Shaping a nanobody against the tellurite resistance protein TerB

The starting design is a nanobody that lays its CDR3 loop across a mostly helical surface of TerB, a tellurite resistance protein from Planctomycetota. Every structure and every effect on binding described here comes from a computer prediction, with nothing measured.

Target sequence, possibly one domain of the protein: MSLFDDVLGDSDAFSEKSFGPQEGFAGILISASACDGHTSDEEVRGVMKILGRMKLYSRLSDSNFGSMMDRLLGVLKKGGPEKLIQKSIPAIPPELRETAFVNACDIVLADGVVENDEKEFIDQMMRQLEIEGNRAKTIIKVMVYKNKG

Starting nanobody: QVQLVESGGGLVQAGGSLRLSCAVSGRTSGIKTAGWFRQAPGKEREFVATIALSDGTTLYADSVKGRFTISRDTAKNMVFLQMNSLKIEDTALYYCAVSYLSLELLLDGRPIYFYWGQGTQVTVSS

Computed backbone of the complex, before any changes:
Amino acid sequence: MSLFDDVLGDSDAFSEKSFGPQEGFAGILISASACDGHTSDEEVRGVMKILGRMKLYSRLSDSNFGSMMDRLLGVLKKGGPEKLIQKSIPAIPPELRETAFVNACDIVLADGVVENDEKEFIDQMMRQLEIEGNRAKTIIKVMVYKNKG
Amino acid sequence: QVQLVESGGGLVQAGGSLRLSCAVSGRTSGIKTAGWFRQAPGKEREFVATIALSDGTTLYADSVKGRFTISRDTAKNMVFLQMNSLKIEDTALYYCAVSYLSLELLLDGRPIYFYWGQGTQVTVSS
């Protein structure tokens, strides 16, 4: 009975170590690729390509980068996009919020077909990343122009 | 920094057998999955077989099931493809590949591969 303080505090808190900025940013992009309920190998490769160009990941070895991706895909498989978003949002540095939103919109709008799942995801990201409404509208319009070709 | 070198290719008559080897060297720590792919002239590269290095779980393309066997020797950092009952349509350049991703985490069960070998030619004659 006295040990249940350990169980109550630890069972809910022990599950996994918290996300840092690298996991948080990557987690949002992976969630965007899975917002319609499935993710392809091509979409995951696209996410990895985006991350590989960022300074945030420039010092990771291929092994550590692979382990990060494996961990995030594991969270996605076990808990779904909502669990991955929940863990990712708090880890996004404030200076990267717009960057995460831009890349998430690019991923969601890439095929030119925008359904309710994609619209709901973009709206959720705008709120949770605290993107100002006019700025979000501008970003979405730019991504529509980018993805017409 | 991972290097893959395939060997064991060659010319073989239909119905025959070959065993391909893939030597994996360099910073191999964290590699979880290995696979074989092939590409015939004028065609797209296609999946042949994959293996989880930790527990030996395998996945095969339908076209090779029952004829090909993927295996590994983790102590020697080797991956193998035993090819039996070879057909003319098995003629291709065969590639070994490795991944840091677990076999079971992607939707189609085939991980994204990080490193590829240069390939070894298999030619099946009538």

Residues are numbered sequentially along each chain, without an antibody scheme. The target's D70 forms a salt bridge with the binder's K32, from CDR1, and hydrogen bonds with its S102, while the binder's L101 and L105 rest alongside. The binder's Y100 and Y115 meet the target's D62, its I112 and F114 cover the target's M48, and its L107 reaches the target's loop at T39.

Trial 1. What happens when L101I moves the branch point of a CDR3 side chain closer to the backbone?

Result: The modelled interaction gets stronger, and the replacement is kept. Leucine lies against the target's M69 and D70, whereas isoleucine meets L73. The binder's L105 also gains contact with the target's G74 and K77, and its D108 gains a hydrogen bond to the backbone of the target's D41, so the benefit may come from how the whole loop settles.

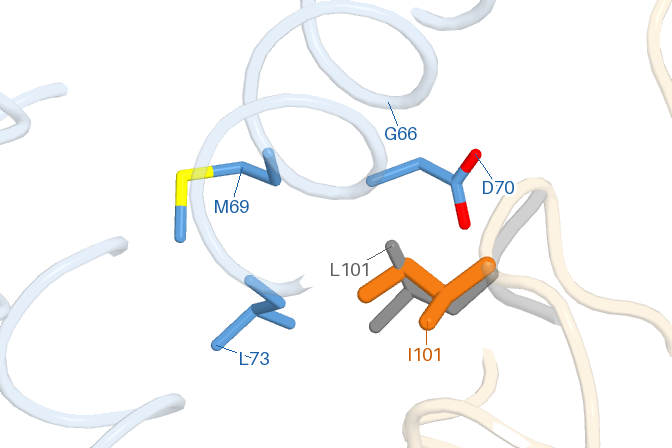
L101I beside the target's M69, D70 and L73, with the old side chain gray, the new one orange and target residues blue. Only one of the repeated predictions is pictured each time, with dashes for its possible hydrogen bonds; the description keeps to bonds found in a majority of the models.

Trial 2. How does I101V, which keeps that branching with one carbon fewer, compare?

Result: A large loss is predicted, so I101 stays. Valine gives up the packing against the target's L73 and only grazes that helix. The pose shifts, and other binder residues lose contacts with the target's D41, R45 and K77. Valine is probably too short to hold the loop in position.

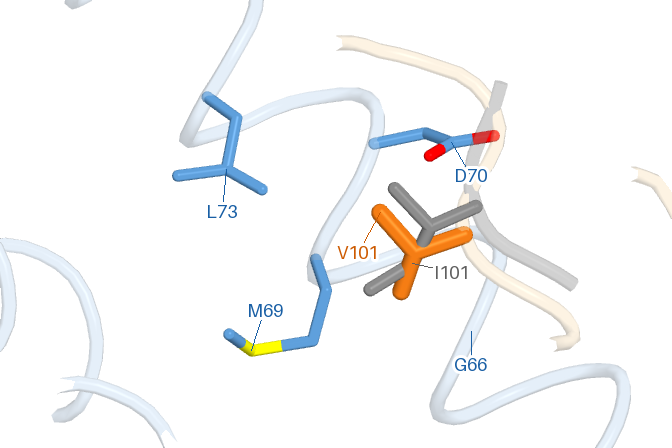
I101V with the target's G66, M69, D70 and L73.

Trial 3. What does a positive charge further along CDR3, from L107R, do?

Result: It is predicted to be tolerated, with about the same outcome, and the best design so far keeps L107. Leucine rests on the target's T39 and S40, while arginine hardly reaches T39 or D41. No salt bridge appears, which shows that opposite charges near each other need not pair.

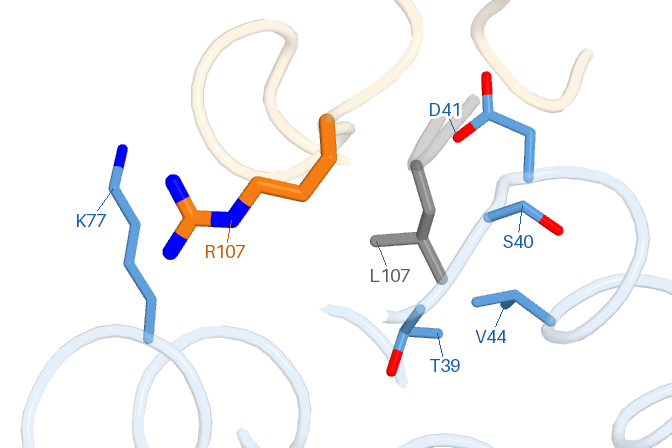
L107R near the target's T39, S40 and D41.

Trial 4. What follows when I101Y, L107A and Y115R are made together?

Result: The variant heavily underperforms in silico and is dropped. It cannot be placed reliably on the target, so its contacts are unknown. The original residues touch the target's L73, its T39 and S40, and its D62, respectively. Disturbing any of these places could be responsible.

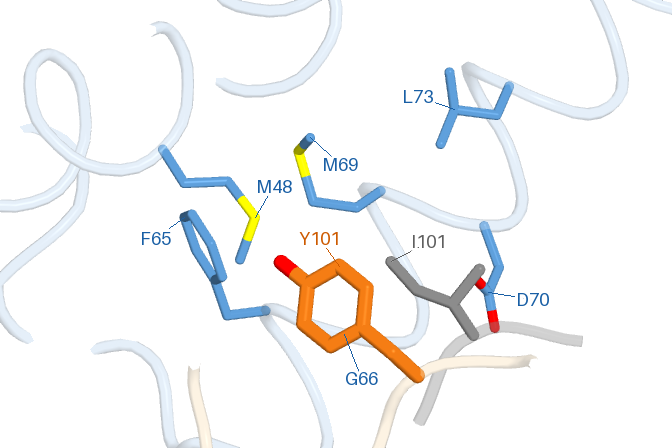
I101Y among the target's M48, G66, M69, D70 and L73.

Trial 5. Does removing a hydroxyl at the end of CDR3, through Y115F, change anything?

Result: This variant is expected to be a weaker binder, and Y115 remains. The ring still leans on the target's D62, but the hydrogen bond to it is gone, as is a backbone hydrogen bond between the binder's S29 and the target's S63. The hydroxyl seems useful as a donor to the acidic side chain.

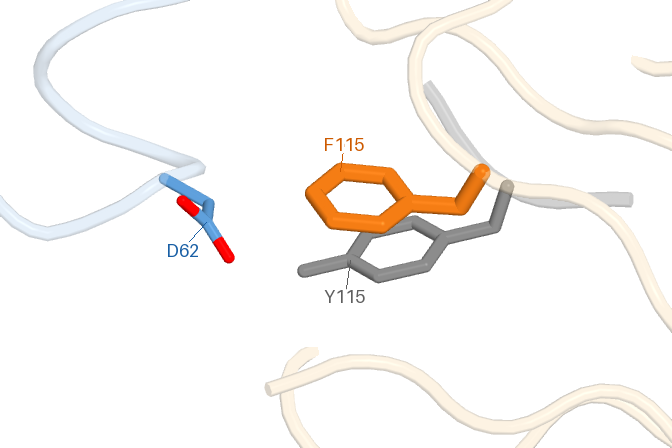
Y115F next to the target's D62.

Trial 6. What about the same chemical change near the start of CDR3, Y100F?

Result: Here there is a predicted gain, and F100 is carried forward. The ring stays against the target's D62 and S63 but leaves G66. The binder's K32, I101 and F114 gain contacts with the target's S67, M69 and F65, respectively, while its S29 and L105 lose some. Unlike Y115, this tyrosine has no hydrogen bond to the target, which may make its hydroxyl dispensable.

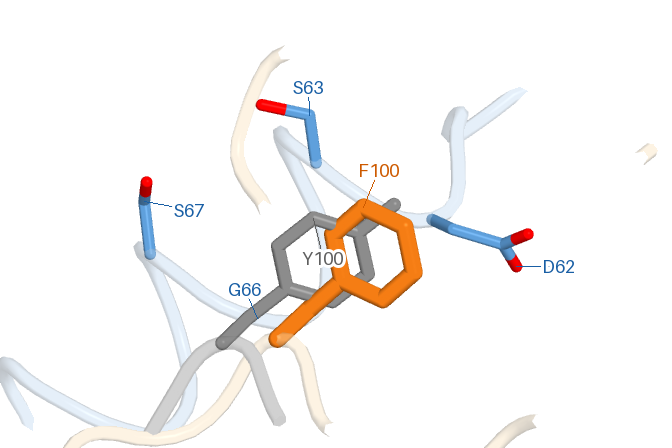
Y100F with the target's D62, S63, G66 and S67.

Trial 7. How does the interface respond to L105N, which puts a polar amide in place of a hydrocarbon?

Result: The variant outperforms the best design so far in silico and takes its place. Leucine sits against the target's D70 and L73, whereas asparagine hydrogen bonds to both the side chain and the backbone of D70. Those bonds plausibly more than repay the lost packing.

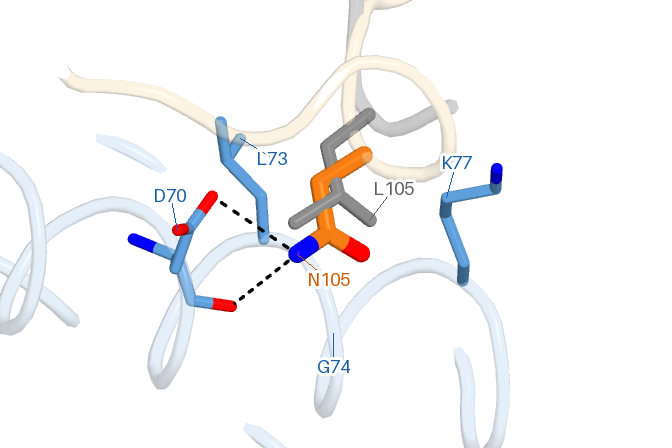
L105N facing the target's D70, L73, G74 and K77.

Trial 8. With its neighbours changed, what does I101L, a return to the starting residue, bring?

Result: The modelled interaction gets weaker, so isoleucine is retained. Both side chains touch the target's M69. Leucine adds the target's G66, and the binder's D108 adds the target's S40, so the contacts do not explain the loss. The preference does agree with the first trial.

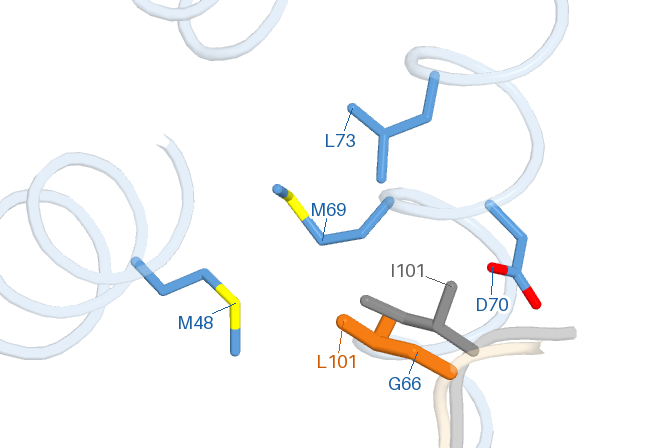
I101L beside the target's G66, M69, D70 and L73.

Trial 9. What comes of exchanging an aromatic ring for a flexible amide with F100Q?

Result: The replacement is predicted to be very damaging, and F100 stays. Glutamine touches the target's G66 in place of D62 and S63, and the binder's F114 also loses D62. Although this patch is polar, it appears to favor a broad, flat side chain lying across it.

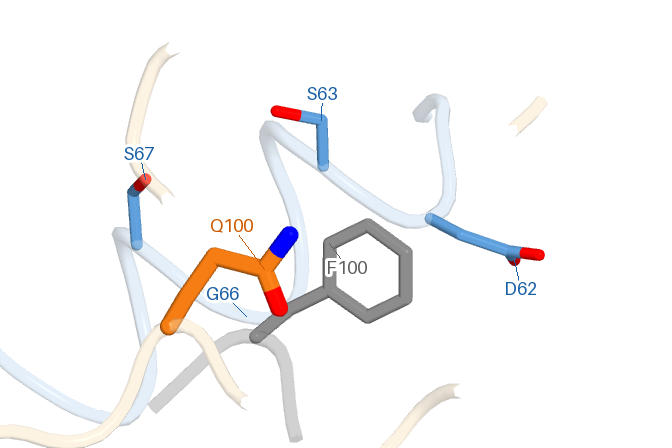
F100Q with the target's D62, S63 and G66.

Trial 10. How do G30D in CDR1 and F100P and N105R in CDR3 fare as a set?

Result: They bring a large predicted loss, and none is kept. No dependable binding geometry emerges. The set removes the ring covering the target's D62 and S63 and the amide bonded to its D70, and it adds an acid near an already acidic surface. These possible causes cannot be separated.

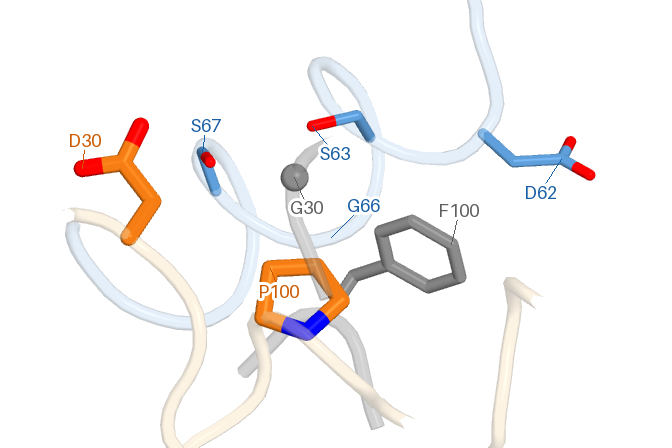
F100P and G30D near the target's D62, S63, G66 and S67.

Trial 11. What is the effect of combining N105F, P111G and I112V in CDR3?

Result: This design is expected to be a stronger binder, and all three replacements go forward. F105 trades asparagine's hydrogen bonds for broad contact along the target's D70, L73, G74 and K77, where the lack of a side chain on G74 may leave room for a ring.

P111 has no lasting contact with the target, but G111 makes backbone hydrogen bonds with the target's D41 and R45. V112 keeps isoleucine's contacts with the target's D41, V44 and M48 and adds R45. This trial alone cannot divide the credit.

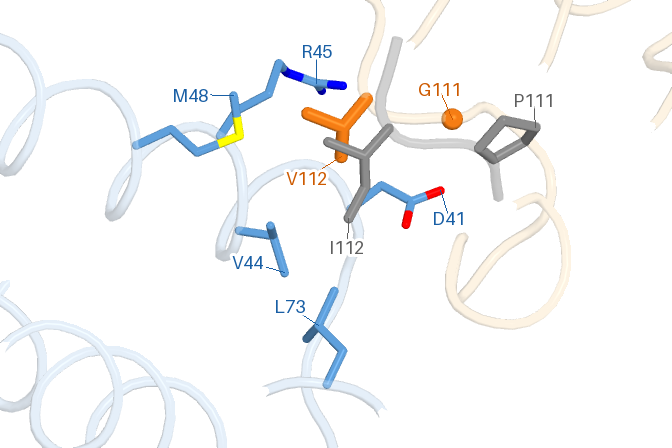
I112V and P111G with the target's D41, V44, R45 and M48.

Trial 12. What happens when L106D, L107Y and R110G rework the middle of CDR3?

Result: The combination is predicted to be advantageous and becomes the best design so far. Y107 keeps leucine's contacts with the target's T39 and S40 and its backbone hydrogen bond to D41, and now also lies against D41. G110 forms a backbone hydrogen bond to the same target residue, which arginine only skims.

On the other side of the balance, the binder's D106 puts a negative charge near the target's D41, where leucine makes little contact, and its V112 loses touch with D41. A gain for the set does not mean that each member helps.

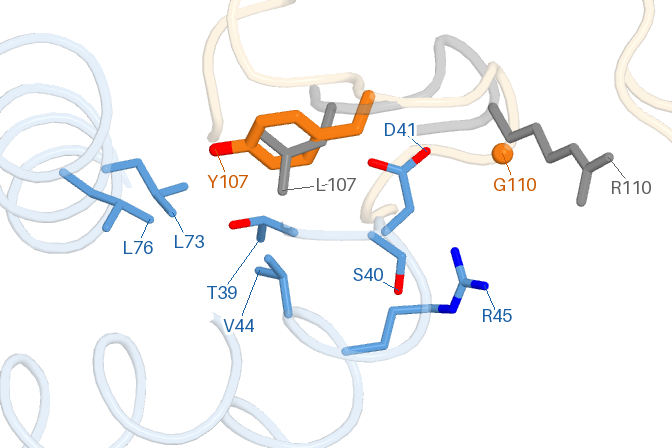
L107Y and R110G beside the target's T39, S40, D41 and R45.

Trial 13. What does restoring the starting proline alone, with G111P, reveal?

Result: The modelled interaction gets much weaker, so G111 stays. The backbone hydrogen bonds to the target's D41 and R45 vanish. Despite some new contacts elsewhere, the binder's E104 loses its salt bridge with the target's K77, and its F105 leaves the target's D70 and G74. Proline has no backbone NH and restricts how the chain bends, either of which could explain why glycine matters here.

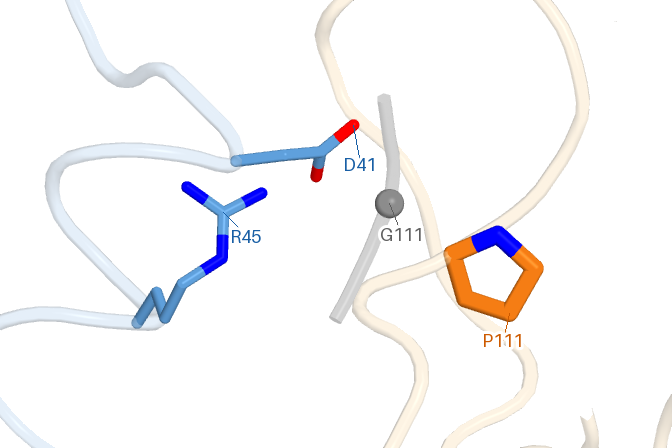
G111P next to the target's D41 and R45.

Trial 14. Where do G30N, D106E and G110L take the design?

Result: It is expected to be a far weaker binder, and the set is discarded. N30 gains a hydrogen bond to the target's S63, and E106 eases the close approach of like charges at the target's D41. However, L110 loses glycine's backbone hydrogen bond to D41, and the binder's E104 parts from the target's K77. A disturbed CDR3 turn is a plausible cause, though no replacement is isolated.

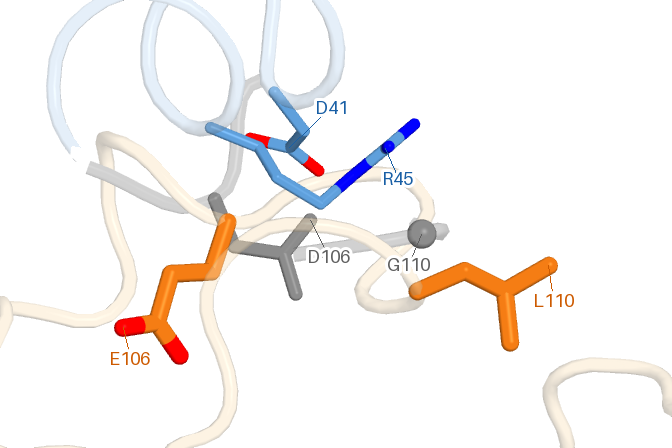
G110L and D106E with the target's D41 and R45.

Trial 15. How does the design respond to G30L, F100D and F105R together?

Result: The predicted loss is large, and the best design so far is unchanged. The variant has no trustworthy placement from which to read contacts. Both rings give way to charged side chains, and the binder's D100 might be repelled by the target's D62, but that remains an inference.

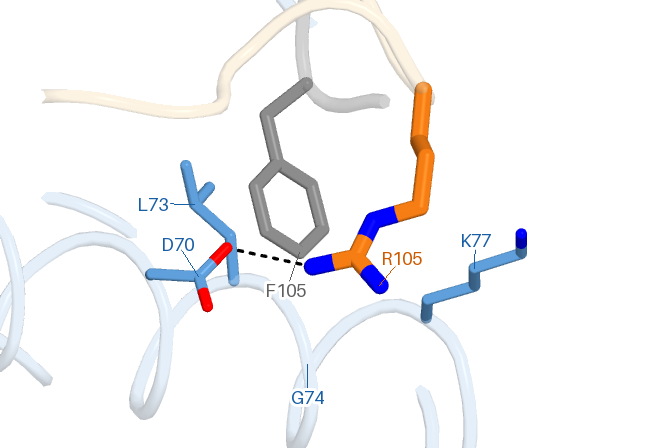
F105R facing the target's D70, L73, G74 and K77.

Trial 16. What does a much larger hydrophobic side chain, from V112W, do?

Result: It underperforms in silico, and V112 is kept. Tryptophan holds on to the target's V44 and M48, gives up R45, and reaches across to M69 and L73. Meanwhile the binder's Y107 comes away from the target's T39 and S40. The bulk may lift that part of CDR3, at a cost that neither the new contacts nor the relief of the charge clash at the target's D41 offsets.

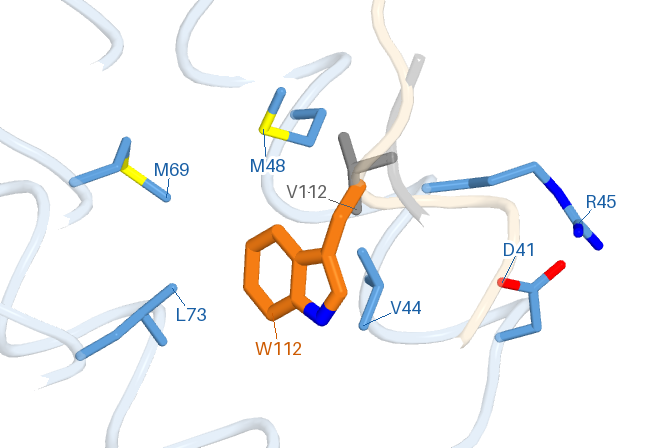
V112W among the target's V44, R45, M48, M69 and L73.

Trial 17. Does adding a methyl group in CDR1, through G30A, make a difference?

Result: The replacement is predicted to be damaging, so G30 remains. Either residue only brushes the target's S63. The binder's F100, I101 and F114 all gain contact with the target's G66, while F114 loses the target's F65. The contacts give no clear explanation, although glycine may allow a CDR1 shape that alanine disfavors.

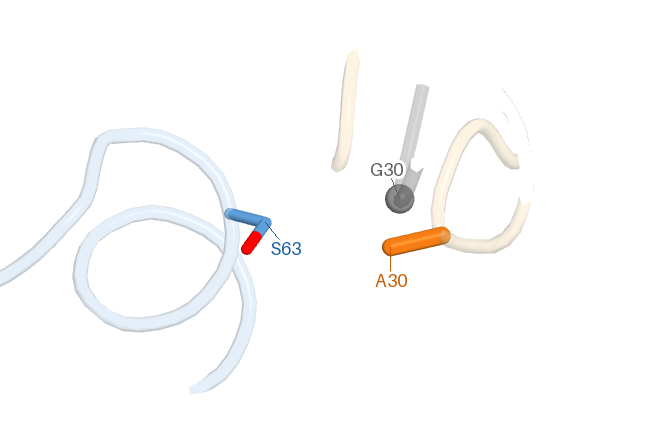
G30A near the target's S63.

Trial 18. What results from making G30P, K32R and F105Q at once?

Result: The variant falls far behind in silico and is set aside. Its position on the target is too uncertain to interpret. Proline may constrain CDR1, arginine may alter lysine's salt bridge with the target's D70, and glutamine lacks the ring that lies along the target's helix from D70 to K77. None can be singled out.

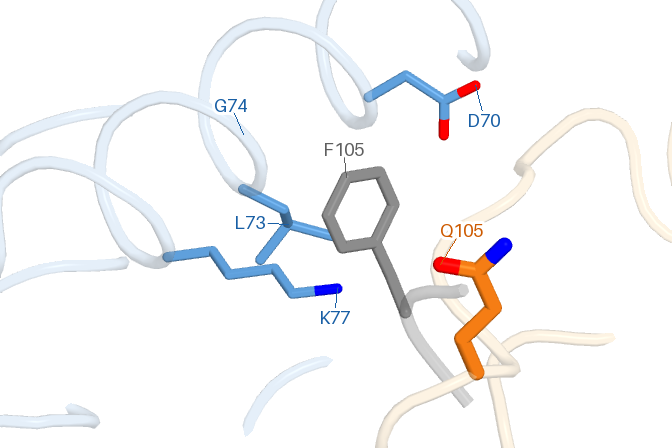
F105Q, laid onto the earlier design's pose, with the target's D70, L73, G74 and K77.

The best design overall is the one from trial 12, which is expected to be a far stronger binder than the start and has a confidently predicted interface. Relative to the starting nanobody, it carries Y100F, L101I, L105F, L106D, L107Y, R110G, P111G and I112V.

Final nanobody: QVQLVESGGGLVQAGGSLRLSCAVSGRTSGIKTAGWFRQAPGKEREFVATIALSDGTTLYADSVKGRFTISRDTAKNMVFLQMNSLKIEDTALYYCAVSFISLEFDYDGGGVYFYWGQGTQVTVSS

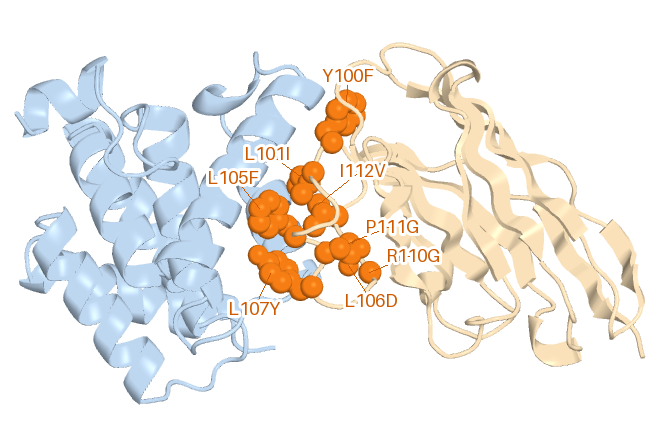
The whole final complex, with the target pale blue, the binder pale orange and the side chains that differ from the start as orange spheres.

What does TerB want from a binder? Along the target's helix from D62 to K77, the predictions favor close packing supported by well placed polar partners. On the binder, that means phenylalanine at 100, isoleucine over leucine or valine at 101, and a tyrosine at 115 that hydrogen bonds to the target's D62. The binder's K32 and S102 hold the target's D70, and its E104 pairs with the target's K77. At binder position 105, asparagine is favored over leucine, and phenylalanine serves in the best design, though it is never tested alone.

Around the target's T39 to M48, the predictions favor a loop that approaches closely and bonds through its backbone to D41 and R45. The best design does this with glycines at 109 to 111, with the clearest evidence at 111. Its Y107 covers the target's loop, and its compact V112 joins F114 on the target's M48.

The predictions argue against proline at binder position 111, tryptophan at 112, glutamine at 100 and losing the hydroxyl at 115. They also favor keeping glycine at 30, where even alanine brings a predicted loss.